Nanobody design against a putative quinol monooxygenase

A glutamine projects from a helix of the target, a putative quinol monooxygenase from Ilumatobacter, toward the polar side chains of a designed nanobody. Around it lie hydrophobic patches on helices and strands, along with acidic and basic residues. All structures here are models, and every effect on binding is predicted from them rather than measured.

Target sequence: MSKVSVIAKITANEGQRSDMIAAMGTMMEHVEANEPDTLKYILMEDGQDDDVVWMYEEYTDDEAFQAHGTSDTMKELGAALRPYAAGRPQVIVCNPVRGKGL

Starting nanobody: QVQLQESGGGLVQAGGSLRLSCAASGSIDNVLQMGWYRQAPGKQRELVAAIYGETLINYANSVKGRFTISRDNAANTVYLQMNSLKPEDTAVYYCNVLQLVNILPGESYWGQGTQVTVSS

Folding the sequences together gives this model.
Amino acid sequence: MSKVSVIAKITANEGQRSDMIAAMGTMMEHVEANEPDTLKYILMEDGQDDDVVWMYEEYTDDEAFQAHGTSDTMKELGAALRPYAAGRPQVIVCNPVRGKGL
Amino acid sequence: QVQLQESGGGLVQAGGSLRLSCAASGSIDNVLQMGWYRQAPGKQRELVAAIYGETLINYANSVKGRFTISRDNAANTVYLQMNSLKPEDTAVYYCNVLQLVNILPGESYWGQGTQVTVSS
């Protein structure tokens, strides 16, 4: 099965990016402790738009991708982010093809 | 909410072909993935083929070159063309849609399944 990569853009309300990043902390800890098939889960600040964060994610396969995206912990994250998020994330699913770090 | 209706299953001889259809209805915006999964008796459900976004297609290694997934966006329908069928392809085939409904999480919707039986 092919690995699944995800690039997601999440926009915070003006002035609330750091609050949104803090709210993601529980999910970051959960993934590290409990999701061995989430191979990468990297939160990044946009260098030009102070309201934007990016996620780079990588999953062993489709099953891992689906399990993460529909989990109870992800539901809790959605609720925690709602006060700070300016809208629905933009989510782009990719196949990794080749490169350093694969 | 997304509703899925599968059709096209049945009994076929080894080497034969079947075409499965899955019509999606309801609120079908922000679909991340449409796909076909299968579950054989005594086994876990496994991905057969998926379309991510508009054009990215993944196949299970066991079906590459024999099965083709395609979609008709105007009809909100995904198809699975299954050629050169083998007895090991015998399973219940499920249509799946993964949708981003609100901020998070994604919502996964499943059809009721359609039986494919390949006789030797």

Residues are numbered sequentially along each chain, without an antibody numbering scheme. Each variant makes one replacement in the parent, the best design so far, and is compared with it.

What does L32F do in the binder's CDR1, where Leu32 packs against Val91 on a target strand? Prediction: the variant is expected to be a weaker binder. Phe32 still touches Val91, but the pose shifts, and binder Gln33 and Tyr37 lose their hydrogen bonds to target Gln66. The ring probably needs more room than this spot offers.

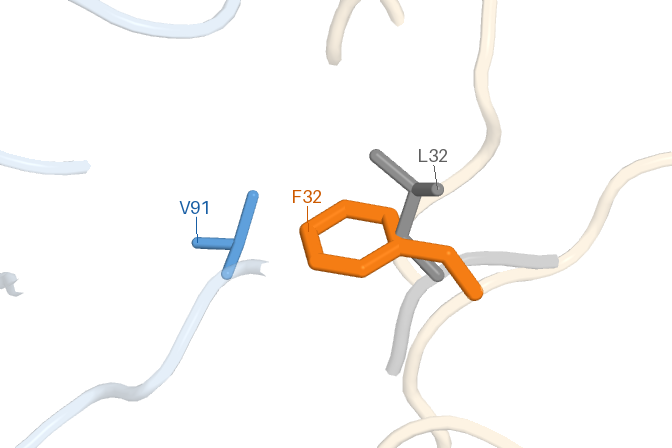
L32F beside target Val91, with the old binder laid onto the new pose; in close-ups the old side chain is gray, the new one orange and target residues blue. These views use one predicted model apiece and draw its polar contacts as dashes; the discussion ignores those that don't recur across predictions.

In CDR2, binder Tyr52 hydrogen-bonds to target Asp62 and packs against Asp62, Phe65 and Val93. How does Y52F fare? Prediction: it is strongly disfavored by the calculation, which finds no reliable binding pose. Phenylalanine lacks only the hydroxyl, so the bond to Asp62 appears to be important.

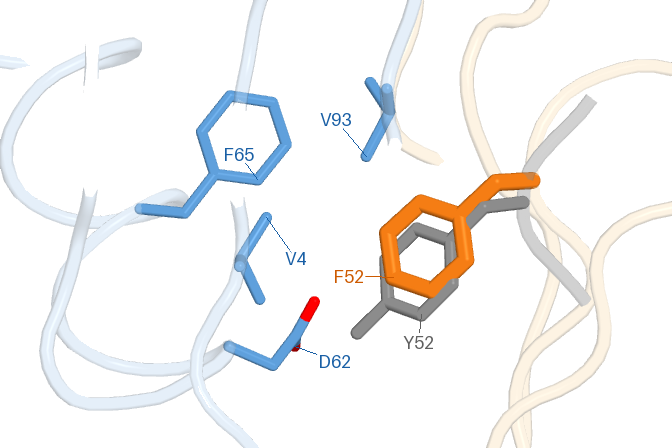
Y52F with target Val4, Asp62, Phe65 and Val93.

What follows from N102D in CDR3, where binder Asn102 only grazes target Arg88? Prediction: the modelled affinity increases. Asp102 forms a salt bridge with a different target arginine, Arg82, although binder Asn58 loses its hydrogen bond to target Asn95. A nearly idle side chain has found a partner, which likely explains the gain. This variant becomes the parent.

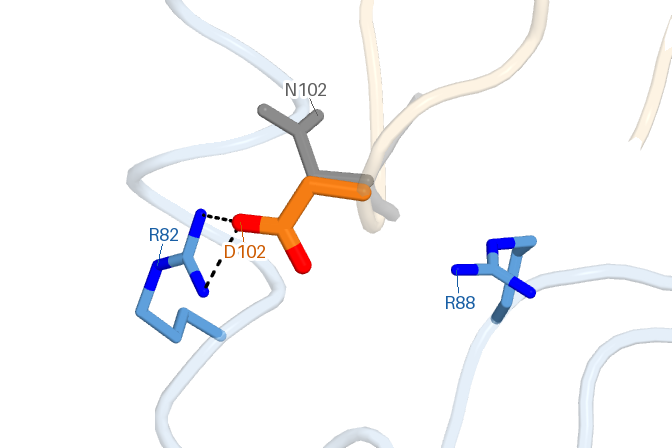
N102D with target Arg82 and Arg88.

Binder Leu98, in CDR3, rests on Phe65 and Gln66 of the target helix. What is the effect of L98D? Prediction: a much weaker binder is expected, and no dependable pose emerges. Burying a carboxylate against an aromatic ring probably costs both the hydrophobic packing and the water that the charge needs.

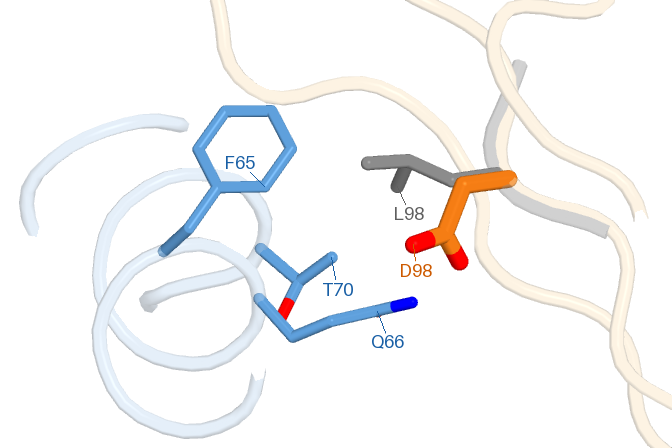
L98D laid onto the parent's pose, with target Phe65, Gln66 and Thr70.

What happens with Y52A, given that the parent's Tyr52 bonds to target Asp62 and packs on Val93? Prediction: the computed affinity decreases sharply, and the model cannot place the nanobody with confidence. Alanine removes ring and hydroxyl together. Since phenylalanine also fares badly, the position seems to need a hydrogen-bond donor held within reach of Asp62.

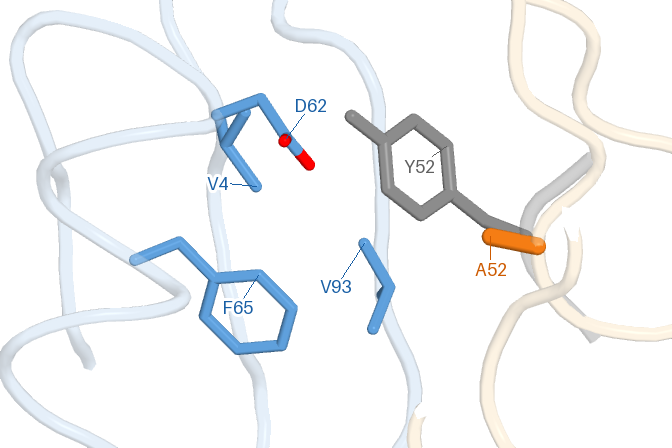
Y52A laid onto the parent's pose, with target Val4, Asp62, Phe65 and Val93.

Near the end of CDR3, binder Ser108 hydrogen-bonds to target Gln66. What does S108G bring? Prediction: the calculation strongly disfavors it and yields no trustworthy pose. Glycine both removes the hydroxyl and frees the backbone, and this variant alone cannot tell which matters.

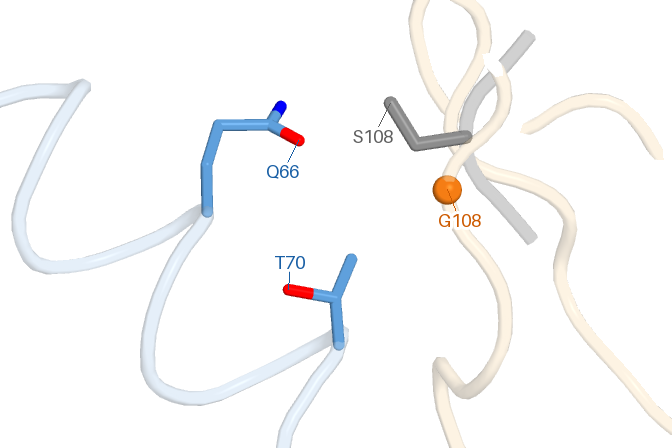
S108G with target Gln66 and Thr70.

How does the design respond to I57Q in CDR2, where binder Ile57 just brushes target Asn95? Prediction: the expected affinity is essentially unchanged, and the parent stays. Residue 57 gains a backbone hydrogen bond to Asn95, while binder Gln33 loses its bond to target Gln66. The side chain itself seems to matter little to the interface.

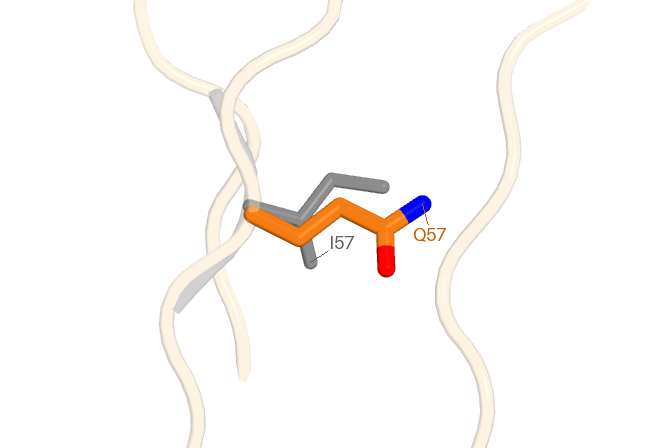
I57Q, with no target residue close enough to be drawn.

Binder Asn96, at the base of CDR3, also hydrogen-bonds to target Gln66. What comes of N96D? Prediction: this variant is expected to be a far weaker binder. Asp96 keeps a bond to Gln66, but binder Tyr37 loses its bond to target Asp62, and binder Leu100 leaves target Arg88. Contacts shift without clearly explaining so large a drop. A negative charge may be unwelcome against a helix that already carries Asp62 and Glu63.

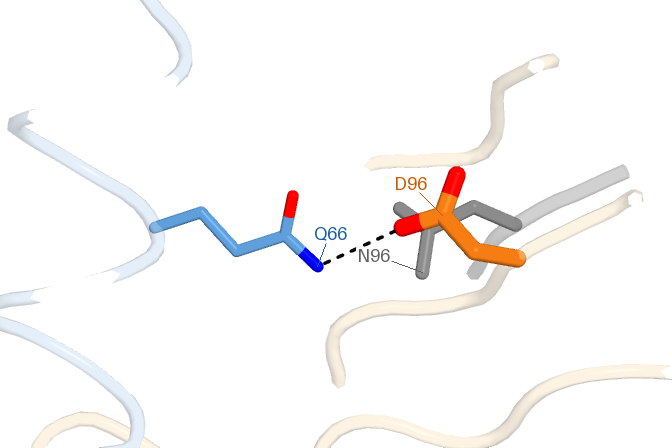
N96D with target Gln66.

What does L32F do in the parent that carries Asp102, where Leu32 still lies against target Val91? Prediction: it is heavily disfavored by the calculation. Phe32 keeps that contact, but CDR3 rearranges: binder Val101 loses its backbone hydrogen bond to target Arg88, and Leu100 comes off target Pro89. In both backgrounds, the extra bulk seems to be accommodated at the expense of other contacts.

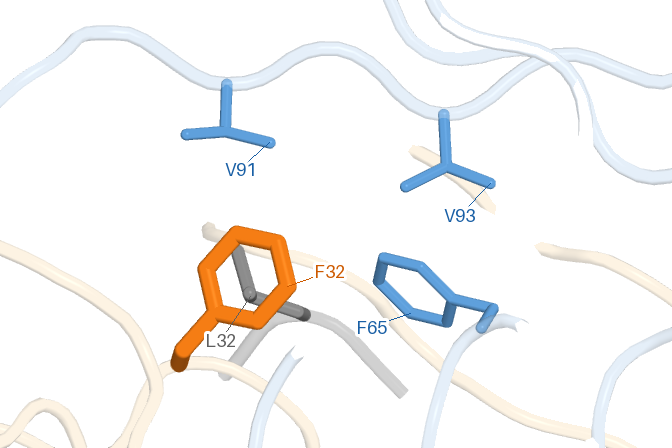
L32F with target Phe65, Val91 and Val93.

In CDR2, binder Leu56 packs on target Cys94 and Asn95. How does L56Q compare? Prediction: the modelled affinity decreases. Gln56 gives up that packing and makes only slight contact with target Ile92, and the backbone bond from binder Val101 to target Arg88 disappears. A polar amide is probably a poorer cover for the end of this strand than leucine.

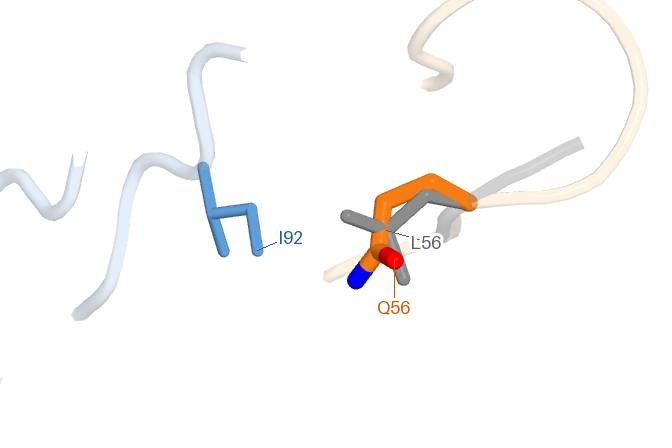
L56Q with target Ile92, the old binder laid onto the new pose.

What about N58R in CDR2, where binder Asn58 now makes only glancing contact with target Ser2 and Asn95? Prediction: a much stronger binder is expected. Arg58 forms a salt bridge with target Asp62 and hydrogen-bonds to Ser2, Asn95 and the backbone of Ser2 and Lys3. Binder Tyr37 loses its bond to Asp62, but arginine's reach and many donors appear to more than compensate, linking the target's N-terminus, helix and C-terminal loop. N58R is carried forward.

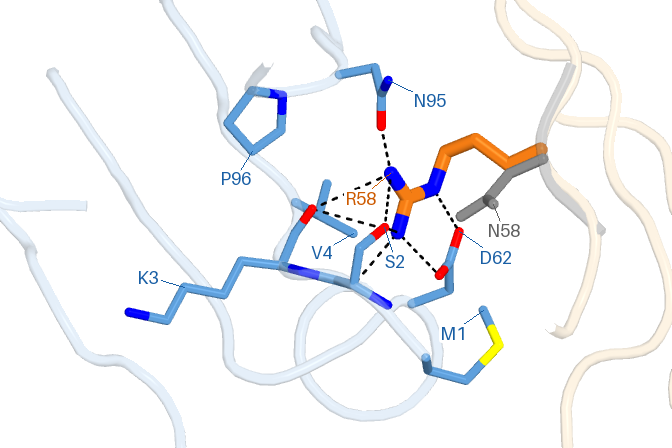
N58R with target residues including Ser2, Lys3, Asp62 and Asn95.

Binder Asp102 holds a salt bridge to target Arg82. What changes with D102S? Prediction: the calculation rates the two about equally, so Asp102 stays. Ser102 hydrogen-bonds to the same arginine, and binder Leu32 adds packing on target Phe65 and Val93. In this parent a polar link to Arg82 seems sufficient, even without a charge.

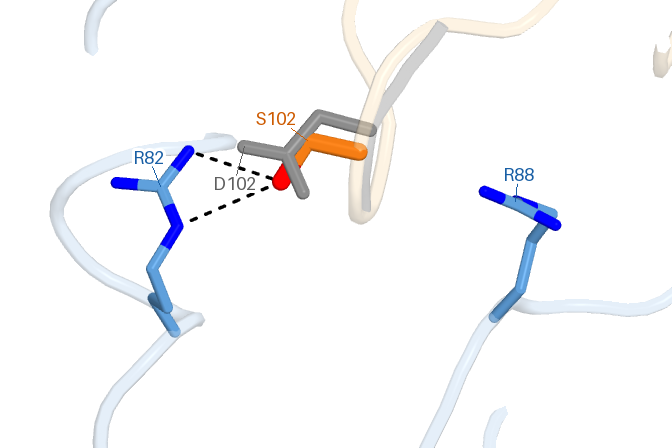
D102S with target Arg82 and Arg88.

What is the result of G106F in CDR3, where binder Gly106 makes a backbone-to-backbone hydrogen bond with target Gly69? Prediction: the replacement is favored by the calculation. The backbone bond survives, and the ring packs on target Phe65, Gly69 and Val91. Because Gly69 has no side chain, it probably leaves room for a ring to cover the hydrophobic surface between helix and strand. Binder Asp29 also regains a salt bridge with target Arg88, while Gln33 loses its bond to target Gln66. This variant is the new parent.

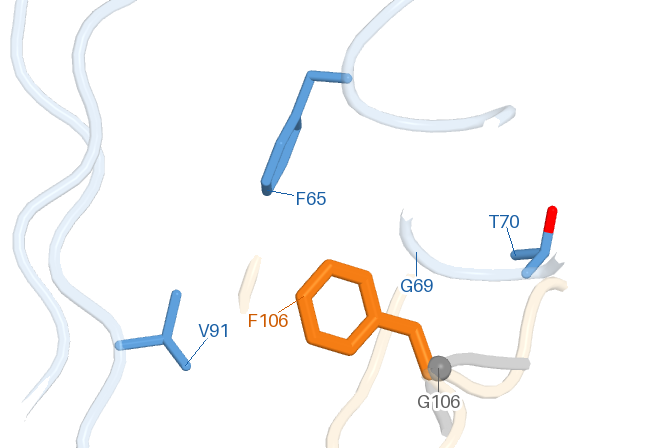
G106F with target Phe65, Gly69, Thr70 and Val91.

Binder Leu100, in CDR3, packs against Pro89 in a target loop. What does L100F do? Prediction: the computed affinity decreases. Phe100 lies on target Arg88 and Val91 instead, and Arg88 loses both its salt bridge with binder Asp29 and its backbone bond with Val101. The ring likely disturbs a polar arrangement worth more than the new packing.

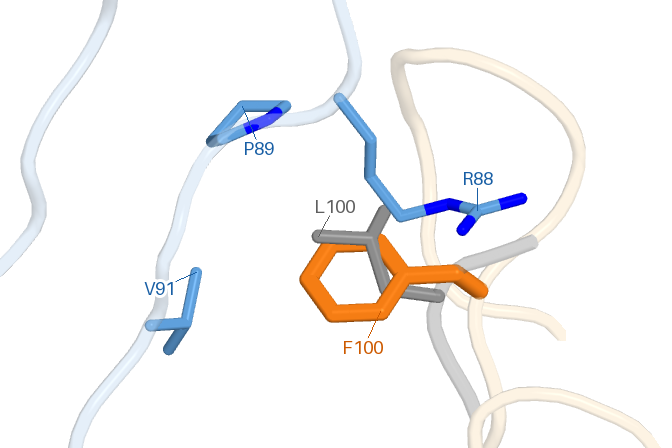
L100F with target Arg88, Pro89 and Val91.

How does S108A fare, with the parent's Ser108 still bonded to target Gln66? Prediction: the expected affinity holds about level, and the parent is retained. Ala108 only skims target Gln66 and Thr70, while binder Gln33 recovers its bond to Gln66. The hydroxyl thus looks dispensable here. The glycine result may instead reflect a loosened loop, though it comes from a different parent.

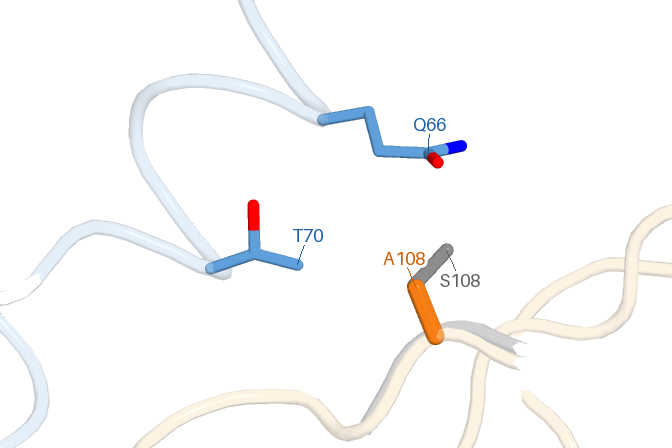
S108A with target Gln66 and Thr70.

What is the effect of Q33M in CDR1, where the parent's Gln33 is only marginally in touch with target Gln66? Prediction: the calculation shows no clear preference, and Gln33 stays. Met33 makes no lasting contact with the target. This fits a peripheral position whose hydrogen bond comes and goes among variants.

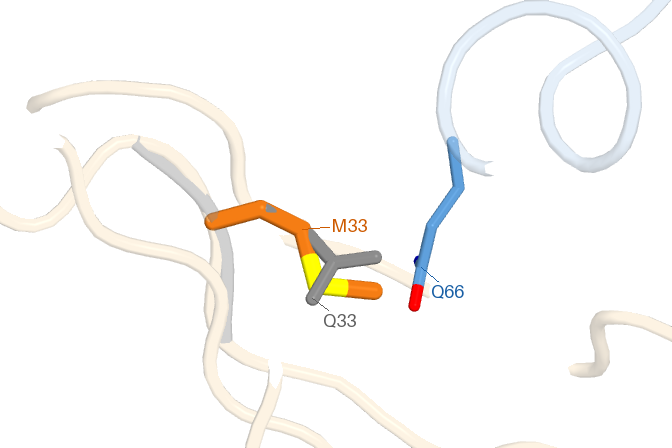
Q33M with target Gln66.

The best design overall carries N102D, N58R and G106F. Its modelled interface is confident, and it is expected to be a much stronger binder than the starting nanobody.

Final nanobody: QVQLQESGGGLVQAGGSLRLSCAASGSIDNVLQMGWYRQAPGKQRELVAAIYGETLIRYANSVKGRFTISRDNAANTVYLQMNSLKPEDTAVYYCNVLQLVDILPFESYWGQGTQVTVSS

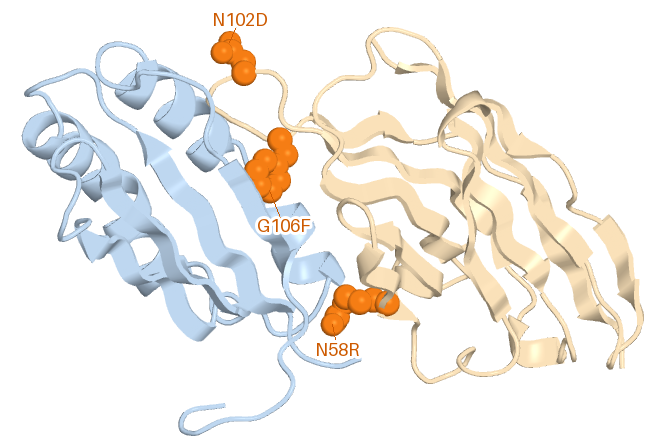
The whole final complex, with the target pale blue, the binder pale orange and side chains that differ from the start as orange spheres.

Against this target, the predictions favor a binder anchored on the helix that carries Asp62, Phe65 and Gln66. Target Asp62 wants donors: a tyrosine at binder position 52, and an arginine at 58 that also reaches the target's N-terminus and Asn95. Phe65 and Gln66 suit a leucine at binder 98 and a neutral amide at 96, while the space over target Gly69 welcomes an aromatic ring at binder 106. Leucines at binder 32, 56 and 100 fit the target's strand and loop surface, and aspartate or serine at 102 serves target Arg82. Binder positions 33 and 57 tolerate the replacements tried, and 108 accepts serine or alanine. The predictions argue against losing the Tyr52 hydroxyl and against aspartate at 96 or 98, phenylalanine at 32 or 100, glutamine at 56 and glycine at 108.